A nanobody against a Geobacteraceae plasmid stabilization protein

The surface our binder covers is made of helices and a short stretch of strand on a plasmid stabilization protein from Geobacteraceae. The binder is a 124-residue nanobody that meets this surface mainly through its CDR3 loop. All structures and binding effects here are predicted by computation, and none is measured.

Target sequence: MNIRFLEPAQNELDDAFDWYEMEQSGLGHRFLAEIQSALKRITVFPDSCSVIAPGLRRCMTRKFPYILVYGVERDTVIVVAVAHMHRRPRYWQGR

Starting nanobody: QVQLVESGGGSVQAGGSLRLSCAASGSTISDLTMAWFRQAPGKGREGVAVIRYDTYYADAVKGRFTISQDNAKNTLYLQMNSLKPEDTAMYYCAAESVIISPRYGFFPELYDYWGQGTQVTVSS

Modelled complex:
């Protein structure tokens, strides 16, 4: 399966990476590795994460307070949001 | 399950050329992000070039190195021209099925599959 980020989700990922690197050198790299690990699980088991809306699911990261909101189109995982757990619920719904 | 074997390294004079090869098995390289990394003695592993749909290069090698694939042979290449002593390093082929964006393609910790490396030595 292929992975594609919507531009807002890519920006959220990049912003989180930058923030963690400012907190501690190397922490952003660990965050990226965790996001990549979650995406690998999604590509193997795309229906295993909780449904949160029609055509949308969420996957929790294990070591960071982030969720991935995604949908599947054809053979592609589309990442809609890379959301901190303390963000307003469903703030991504216009995407 | 993805196996990578580099070859084509050697010693050359400054200004010379080499072509590195990376034979892949266990997966089709067109389904992967493929990359070349290098490591000089006493330094960290640094990204050289990445290919997934498009090509990306470290600034130090732009215009001198070319990454390419031969899908029929399931082989990744690095054409290295105008070699400099600073290019002296162990060169590694790396592969990953999931890379988040080109911005992070030079982060070695995001690659699960690695070859054993091939040495390139450039003398003055």
């Amino acid at each position: 399966m292929n992975i594609r980020f919507l531009e807002p989700a890519q920006n959220e990922l990049d912003d989180a990476f930058d923030w963690y690197e400012m907190e501690q050198s190397g922490l952003g790299h660990r965050f990226l590795a965790e996001i990549q690990s979650a995406l690998k699980r999604i590509t193997v088991f795309p229906d295993s994460c909780s449904v949160i809306a029609p055509g949308l699911r969420r996957c929790m990261t294990r070591k960071f307070p982030y969720i991935l909101v995604y949908g599947v189109e054809r053979d592609t995982v589309i990442v809609v949001a890379v959301a901190h757990m303390h963000r307003r619920p469903r703030y991504w719904q216009g995407r | 399950q993805v196996q990578l074997v580099e070859s084509g390294g050697g010693s050359v004079q400054a200004g010379g050329s080499l072509r590195l090869s990376c034979a892949a098995s266990g997966s089709t390289i067109s389904d992967l992000t493929m990359a070349w990394f290098r490591q000089a003695p006493g330094k960290g592993r640094e990204g050289v070039a990445v290919i997934r749909y498009d090509t990306y290069y470290a600034d130090a090698v732009k215009g001198r190195f070319t990454i390419s694939q031969d899908n029929a042979k399931n082989t990744l290449y690095l054409q290295m021209n105008s070699l400099k002593p600073e290019d002296t390093a162990m060169y590694y082929c790396a592969a990953e099925s999931v890379i988040i964006s080109p911005r992070y393609g030079f982060f070695p910790e995001l690659y699960d599959y690695w070859g054993q490396g091939t040495q390139v030595t450039v003398s003055s």

Numbering runs sequentially along each chain, not by an antibody scheme. Residues named here with numbers up to 40 are the target's; higher ones are the binder's, in CDR3 unless noted. Each design is made from, and compared with, the current lead, initially the starting nanobody.

Q: The binder's F107 lies against the target's F17, H29 and L32, while E109 hydrogen-bonds to H29. Is F107N+E109K a predicted upgrade for binding?

A: No, it is a predicted downgrade. N107 hydrogen-bonds to H29 but leaves F17 and L32, and K109 finds no stable partner. Lost hydrophobic cover may be the cost, though either mutation could contribute.

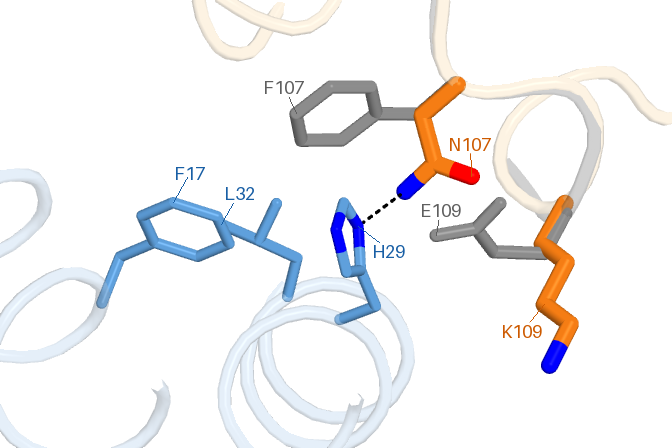
F107N+E109K near F17, H29 and L32, with old side chains gray, new ones orange and target residues blue. Here and below, any dashes link polar atoms that lie close in one sampled model; some don't hold up in repeat predictions, and the text doesn't count them.

Q: Y104 hydrogen-bonds to the target's D14 and shares F17 and L32 with F107. Is predicted binding lower or higher after Y104L+F107W?

A: Much lower. The variant cannot be placed reliably on the target, so we have no new contacts to read. Reshaping both aromatic residues may spoil their joint fit.

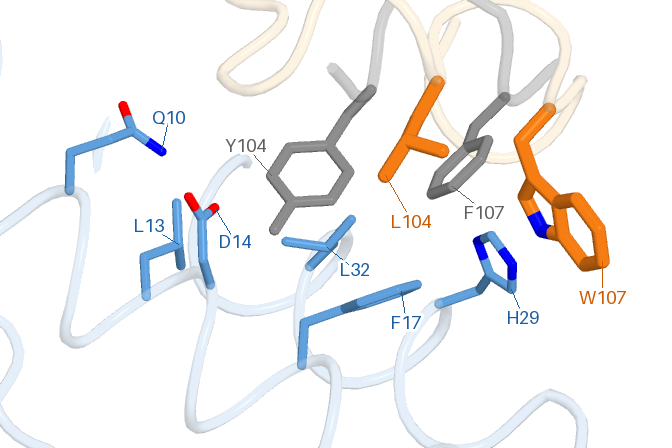
Y104L+F107W beside the target's D14, F17, H29 and L32.

Q: I99 has no lasting contact with the target. Is I99F harmful or helpful to the modelled complex?

A: Helpful, the prediction says, and this becomes the current lead. F99 only grazes I3, but neighboring I100 now reaches L39. The ring may help indirectly, by settling the loop.

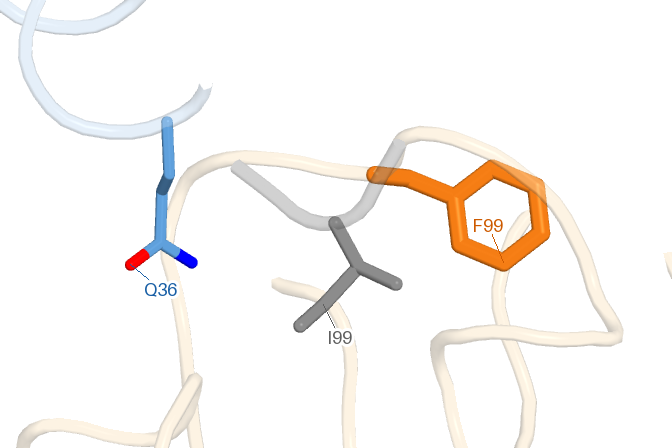
I99F with the target's Q36.

Q: S101 brushes the target's Q10, and D112 forms a salt bridge with K40. Does S101T+D112L bring about stronger predicted binding?

A: No, predicted binding weakens. T101 sits more firmly against Q10, but L112 cannot pair with K40's charge. I100 also loses L39, and R103 shifts from F17 to D14. The missing salt bridge is a plausible cause.

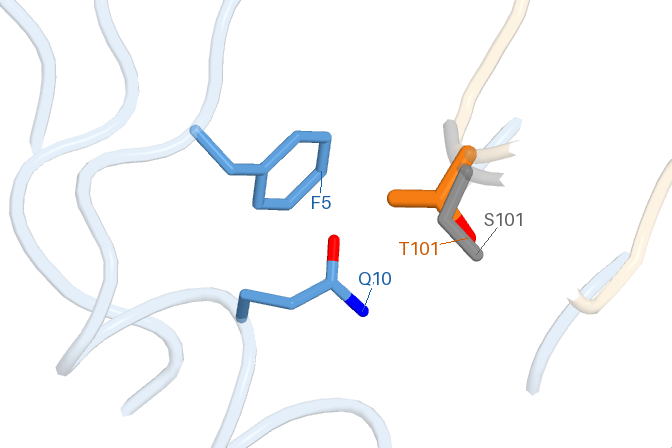
S101T near the target's F5 and Q10.

Q: Y53, in CDR2, skims the target's N2 and I3, while Y104 rests on L13, F17 and L32 and bonds to D14. What is the verdict on Y53D+Y104L?

A: Strongly unfavorable, with far weaker predicted binding and no dependable arrangement of the complex. Suspicion falls on Y104L, which has now appeared twice with this result, though never alone.

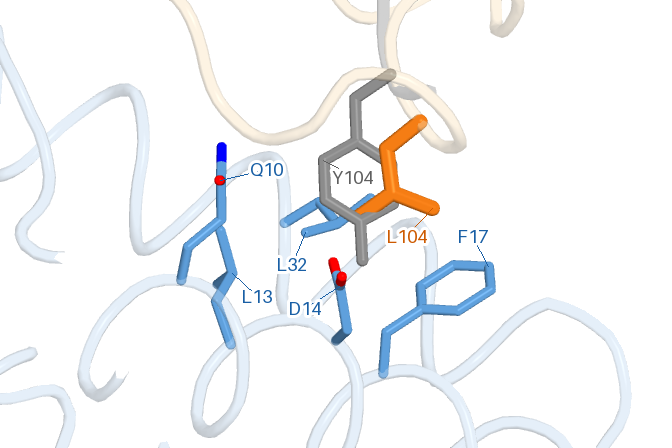
Y104L among the target's L13, D14, F17 and L32.

Q: E96 forms a salt bridge with the target's K40, and Y104 covers L13, F17 and L32. Is the E96L+Y104G variant a predicted upgrade or downgrade?

A: A large predicted downgrade, again without a trustworthy complex. Glycine removes the ring and loosens the backbone, while leucine removes a charge, so we cannot divide the blame.

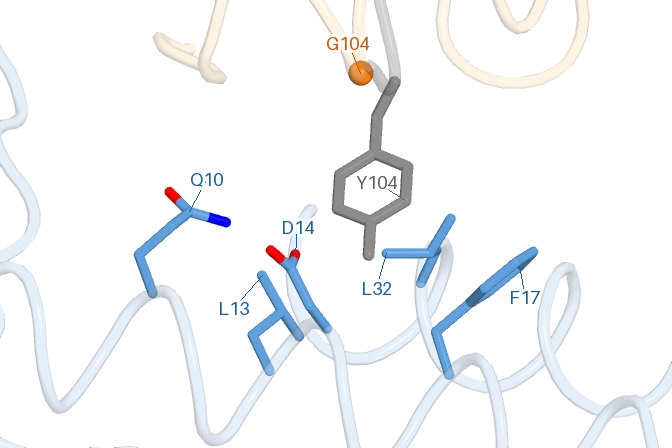
Y104G laid onto the earlier design's pose, near L13, D14, F17 and L32.

Q: V98 nestles among the target's I3, Q36, L39 and K40, and F99 grazes I3. Is V98L+F99Y an upgrade over the current lead?

A: No, it is a computed downgrade. L98 keeps only L39 and K40, Y99 has no steady partner, and I100 loses F5 and L39. Perhaps the longer leucine fits poorly where compact valine sits, although the added hydroxyl at 99 could also matter.

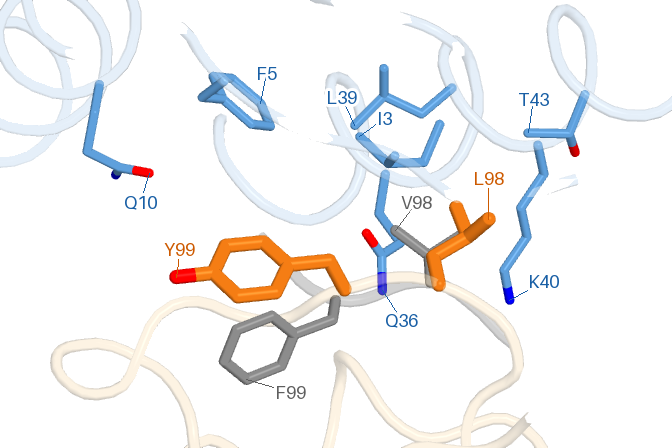
V98L+F99Y near the target's I3, F5, Q36, L39 and K40.

Q: Y104 lays its ring on the target's L13, F17 and L32 and hydrogen-bonds to D14. Is binding lower or higher after Y104M alone?

A: Lower, by prediction. Methionine reaches the same hydrophobic residues but makes no bond to D14, while V98 loses Q36 and I100 loses L39. A flexible chain probably supports the loop less well than a rigid ring.

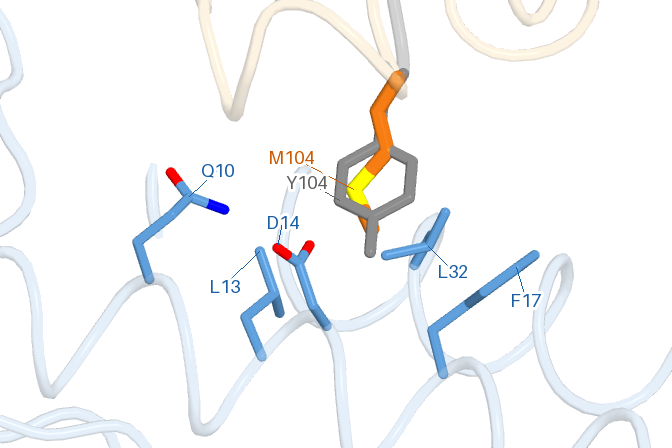
Y104M beside the target's L13, D14, F17 and L32.

Q: G105 makes no regular contact, and D112 pairs with the target's K40. Is G105V+D112E harmful or helpful to the complex?

A: It is predicted to help, and both mutations join the current lead. E112 keeps the salt bridge, V105 stays off the target, and I100 loses L39, so the contacts do not explain the gain. Glutamate's longer reach or a stiffer loop might.

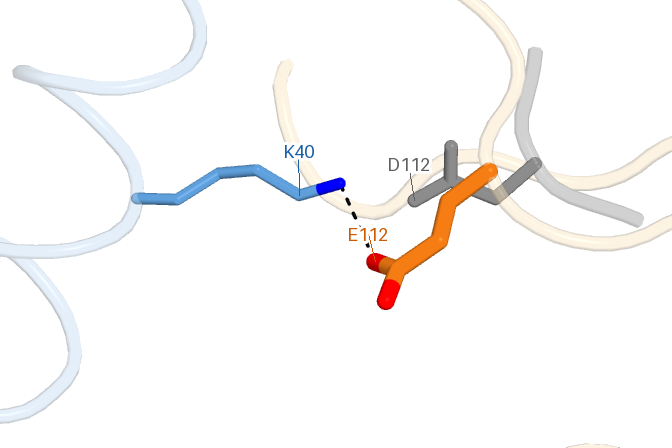
D112E with the target's K40.

Q: R103 leans on the target's F17 and forms a salt bridge with D18. Does R103S bring about stronger binding?

A: No, predicted binding weakens sharply. Serine merely brushes D14, I100 loses F5, and L110 loses Q36. New hydrogen bonds elsewhere, to Q10 and Q36, do not compensate. The site appears to need a long, positive side chain that reaches D18.

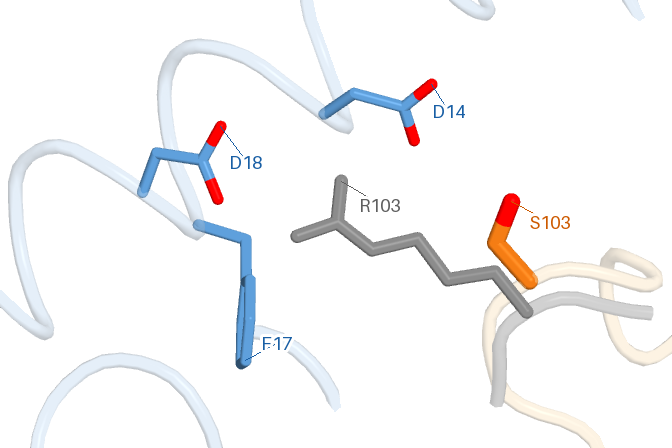
R103S near the target's D14, F17 and D18.

Q: E112 holds a salt bridge to the target's K40. What is the binding verdict on E112Y?

A: Very unfavorable, with much weaker binding predicted. Tyrosine hardly meets K40, I100 loses F5, and L110's backbone bond to Q36 disappears. Together with the earlier leucine, this suggests that position 112 needs its negative charge.

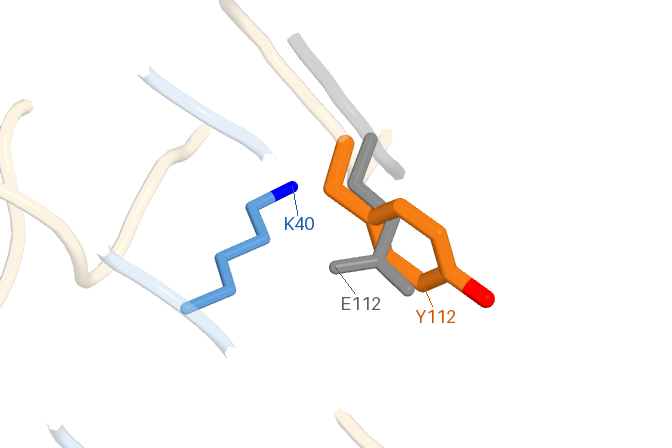
E112Y with the target's K40.

Q: L110 presses against the target's L32 and Q36, and its backbone hydrogen-bonds to Q36. For binding, is L110K an upgrade or a downgrade?

A: A steep predicted downgrade, with no reliable placement on the target. Lysine would probably put a charge against nonpolar L32, where shedding its water is costly.

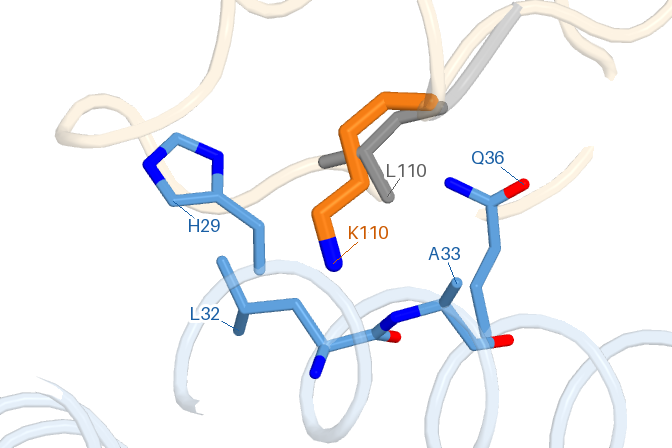
L110K laid onto the earlier design's pose, near H29, L32, A33 and Q36.

Q: I100 contacts the target's F5, L13 and Q36, while S101 brushes Q10. Is I100L+S101G an upgrade over the current lead?

A: Yes, it is a predicted upgrade, and both mutations carry forward. L100 keeps F5 and L13, trades Q36 for L32, and gains a backbone hydrogen bond to Q10, which G101 still only brushes. R103 and Y104 settle against D14, while E109 loses some contact with H29. Leucine's shape and glycine's freedom may together seat the loop better.

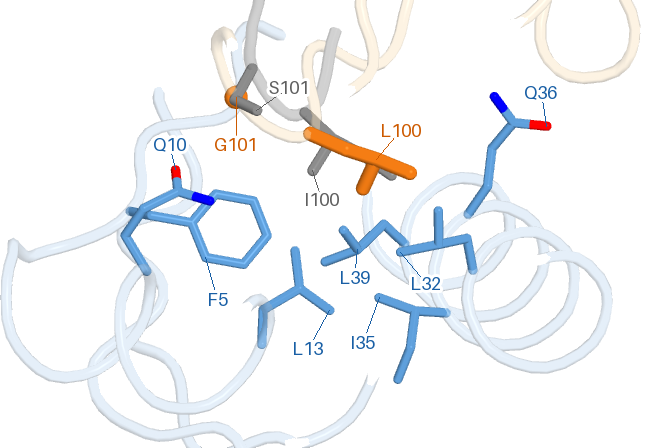
I100L+S101G among the target's F5, Q10, L13, L32 and Q36.

Q: Y104 bonds to the target's D14 and, like F107, covers F17 and L32; F107 also meets H29. Is binding lower or higher after Y104F+F107S?

A: Lower in the model. F104 keeps the ring contacts without the hydrogen bond, while S107 bonds to H29 and abandons F17 and L32. This echoes F107N and suggests that a small polar residue is a poor substitute at 107.

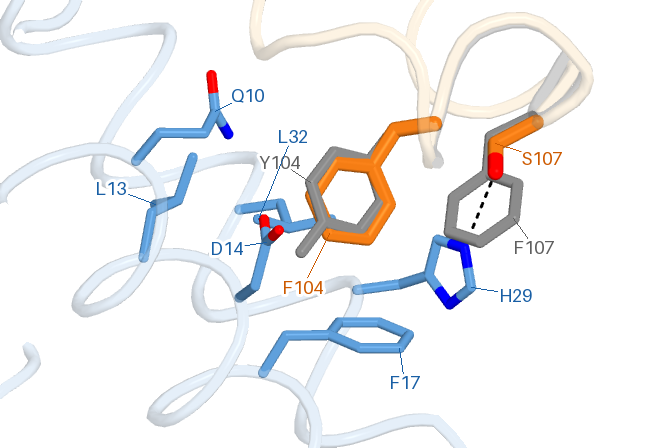
Y104F+F107S near the target's D14, F17, H29 and L32.

Q: E96 hydrogen-bonds to the target's Q36, and both E96 and E112 pair with K40. Is E96K+E112D harmful or helpful?

A: Neither; the prediction is roughly neutral, and the current lead stays. K96 only skims Q36, D112 maintains its salt bridge, and L110 gains contact with A33. Even a charge reversal at 96 seems tolerable while an acid remains at 112.

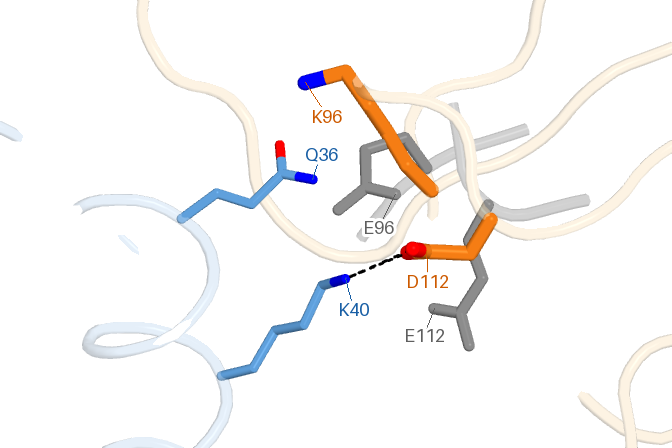
E96K+E112D beside the target's Q36 and K40.

Q: R52, in CDR2, grazes the target's N2, while R103 rests on D14 and pairs with D18. Does R52Y+R103K bring about stronger binding?

A: No; predicted binding about matches the current lead, which we keep. Y52 stays peripheral, near N2 and I3. K103 preserves the D18 salt bridge and lies along D14 and F17, so lysine apparently supplies the reach and charge that serine lacks.

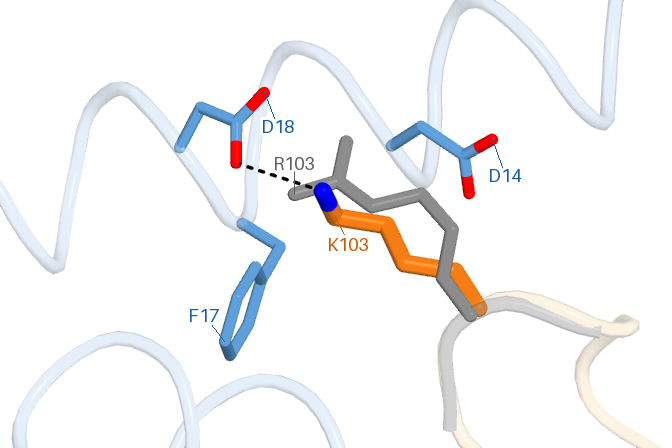
R103K near the target's D14, F17 and D18.

Q: S97 lightly touches the target's K40, and Y104 bonds to D14 while covering F17 and L32. What is the verdict on S97T+Y104F?

A: Indifferent, with no real predicted change, so neither mutation is kept. T97 stays marginal, and F104 contacts L13, D14, F17 and L32 without the hydrogen bond. The ring therefore seems to matter more than the hydroxyl, which points to F107S as the likelier cost in Y104F+F107S.

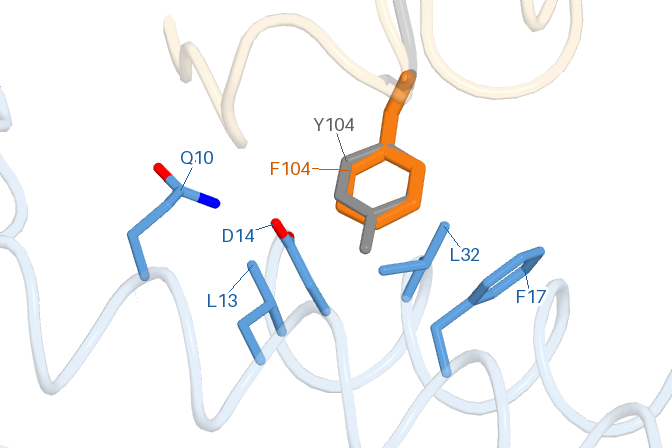
Y104F among the target's L13, D14, F17 and L32.

The best design overall carries I99F+I100L+S101G+G105V+D112E. It is predicted to bind far better than the starting nanobody, with a confidently modelled interface.

Final nanobody: QVQLVESGGGSVQAGGSLRLSCAASGSTISDLTMAWFRQAPGKGREGVAVIRYDTYYADAVKGRFTISQDNAKNTLYLQMNSLKPEDTAMYYCAAESVFLGPRYVFFPELYEYWGQGTQVTVSS

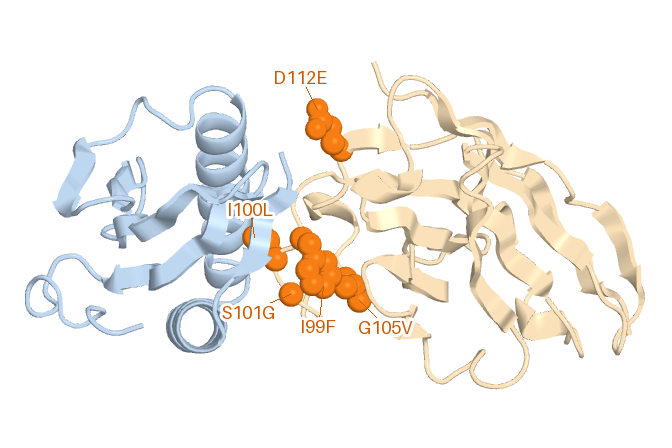
The final complex, with the target pale blue, the binder pale orange and side chains that differ from the start as orange spheres.

So what does this target want? The predictions favor a hydrophobic center on CDR3: tyrosine or phenylalanine at 104 and phenylalanine at 107 over the target's F17 and L32, and leucine at 110 against L32. Nearby, they favor compact V98 by I3 and L39, and L100, paired with G101, on F5 and L13. F99 helps with little direct contact, and V105 does too if it shares the credit with E112.

Around that center, the predictions favor arginine or lysine at 103 for the target's D18, and glutamate or aspartate at 112 for K40. Positions 52, 96 and 97 look more forgiving. They argue against removing those charges at 103 and 112, losing the ring at 104, or putting lysine at 110, and, on the evidence of paired mutations only, against small polar residues at 107.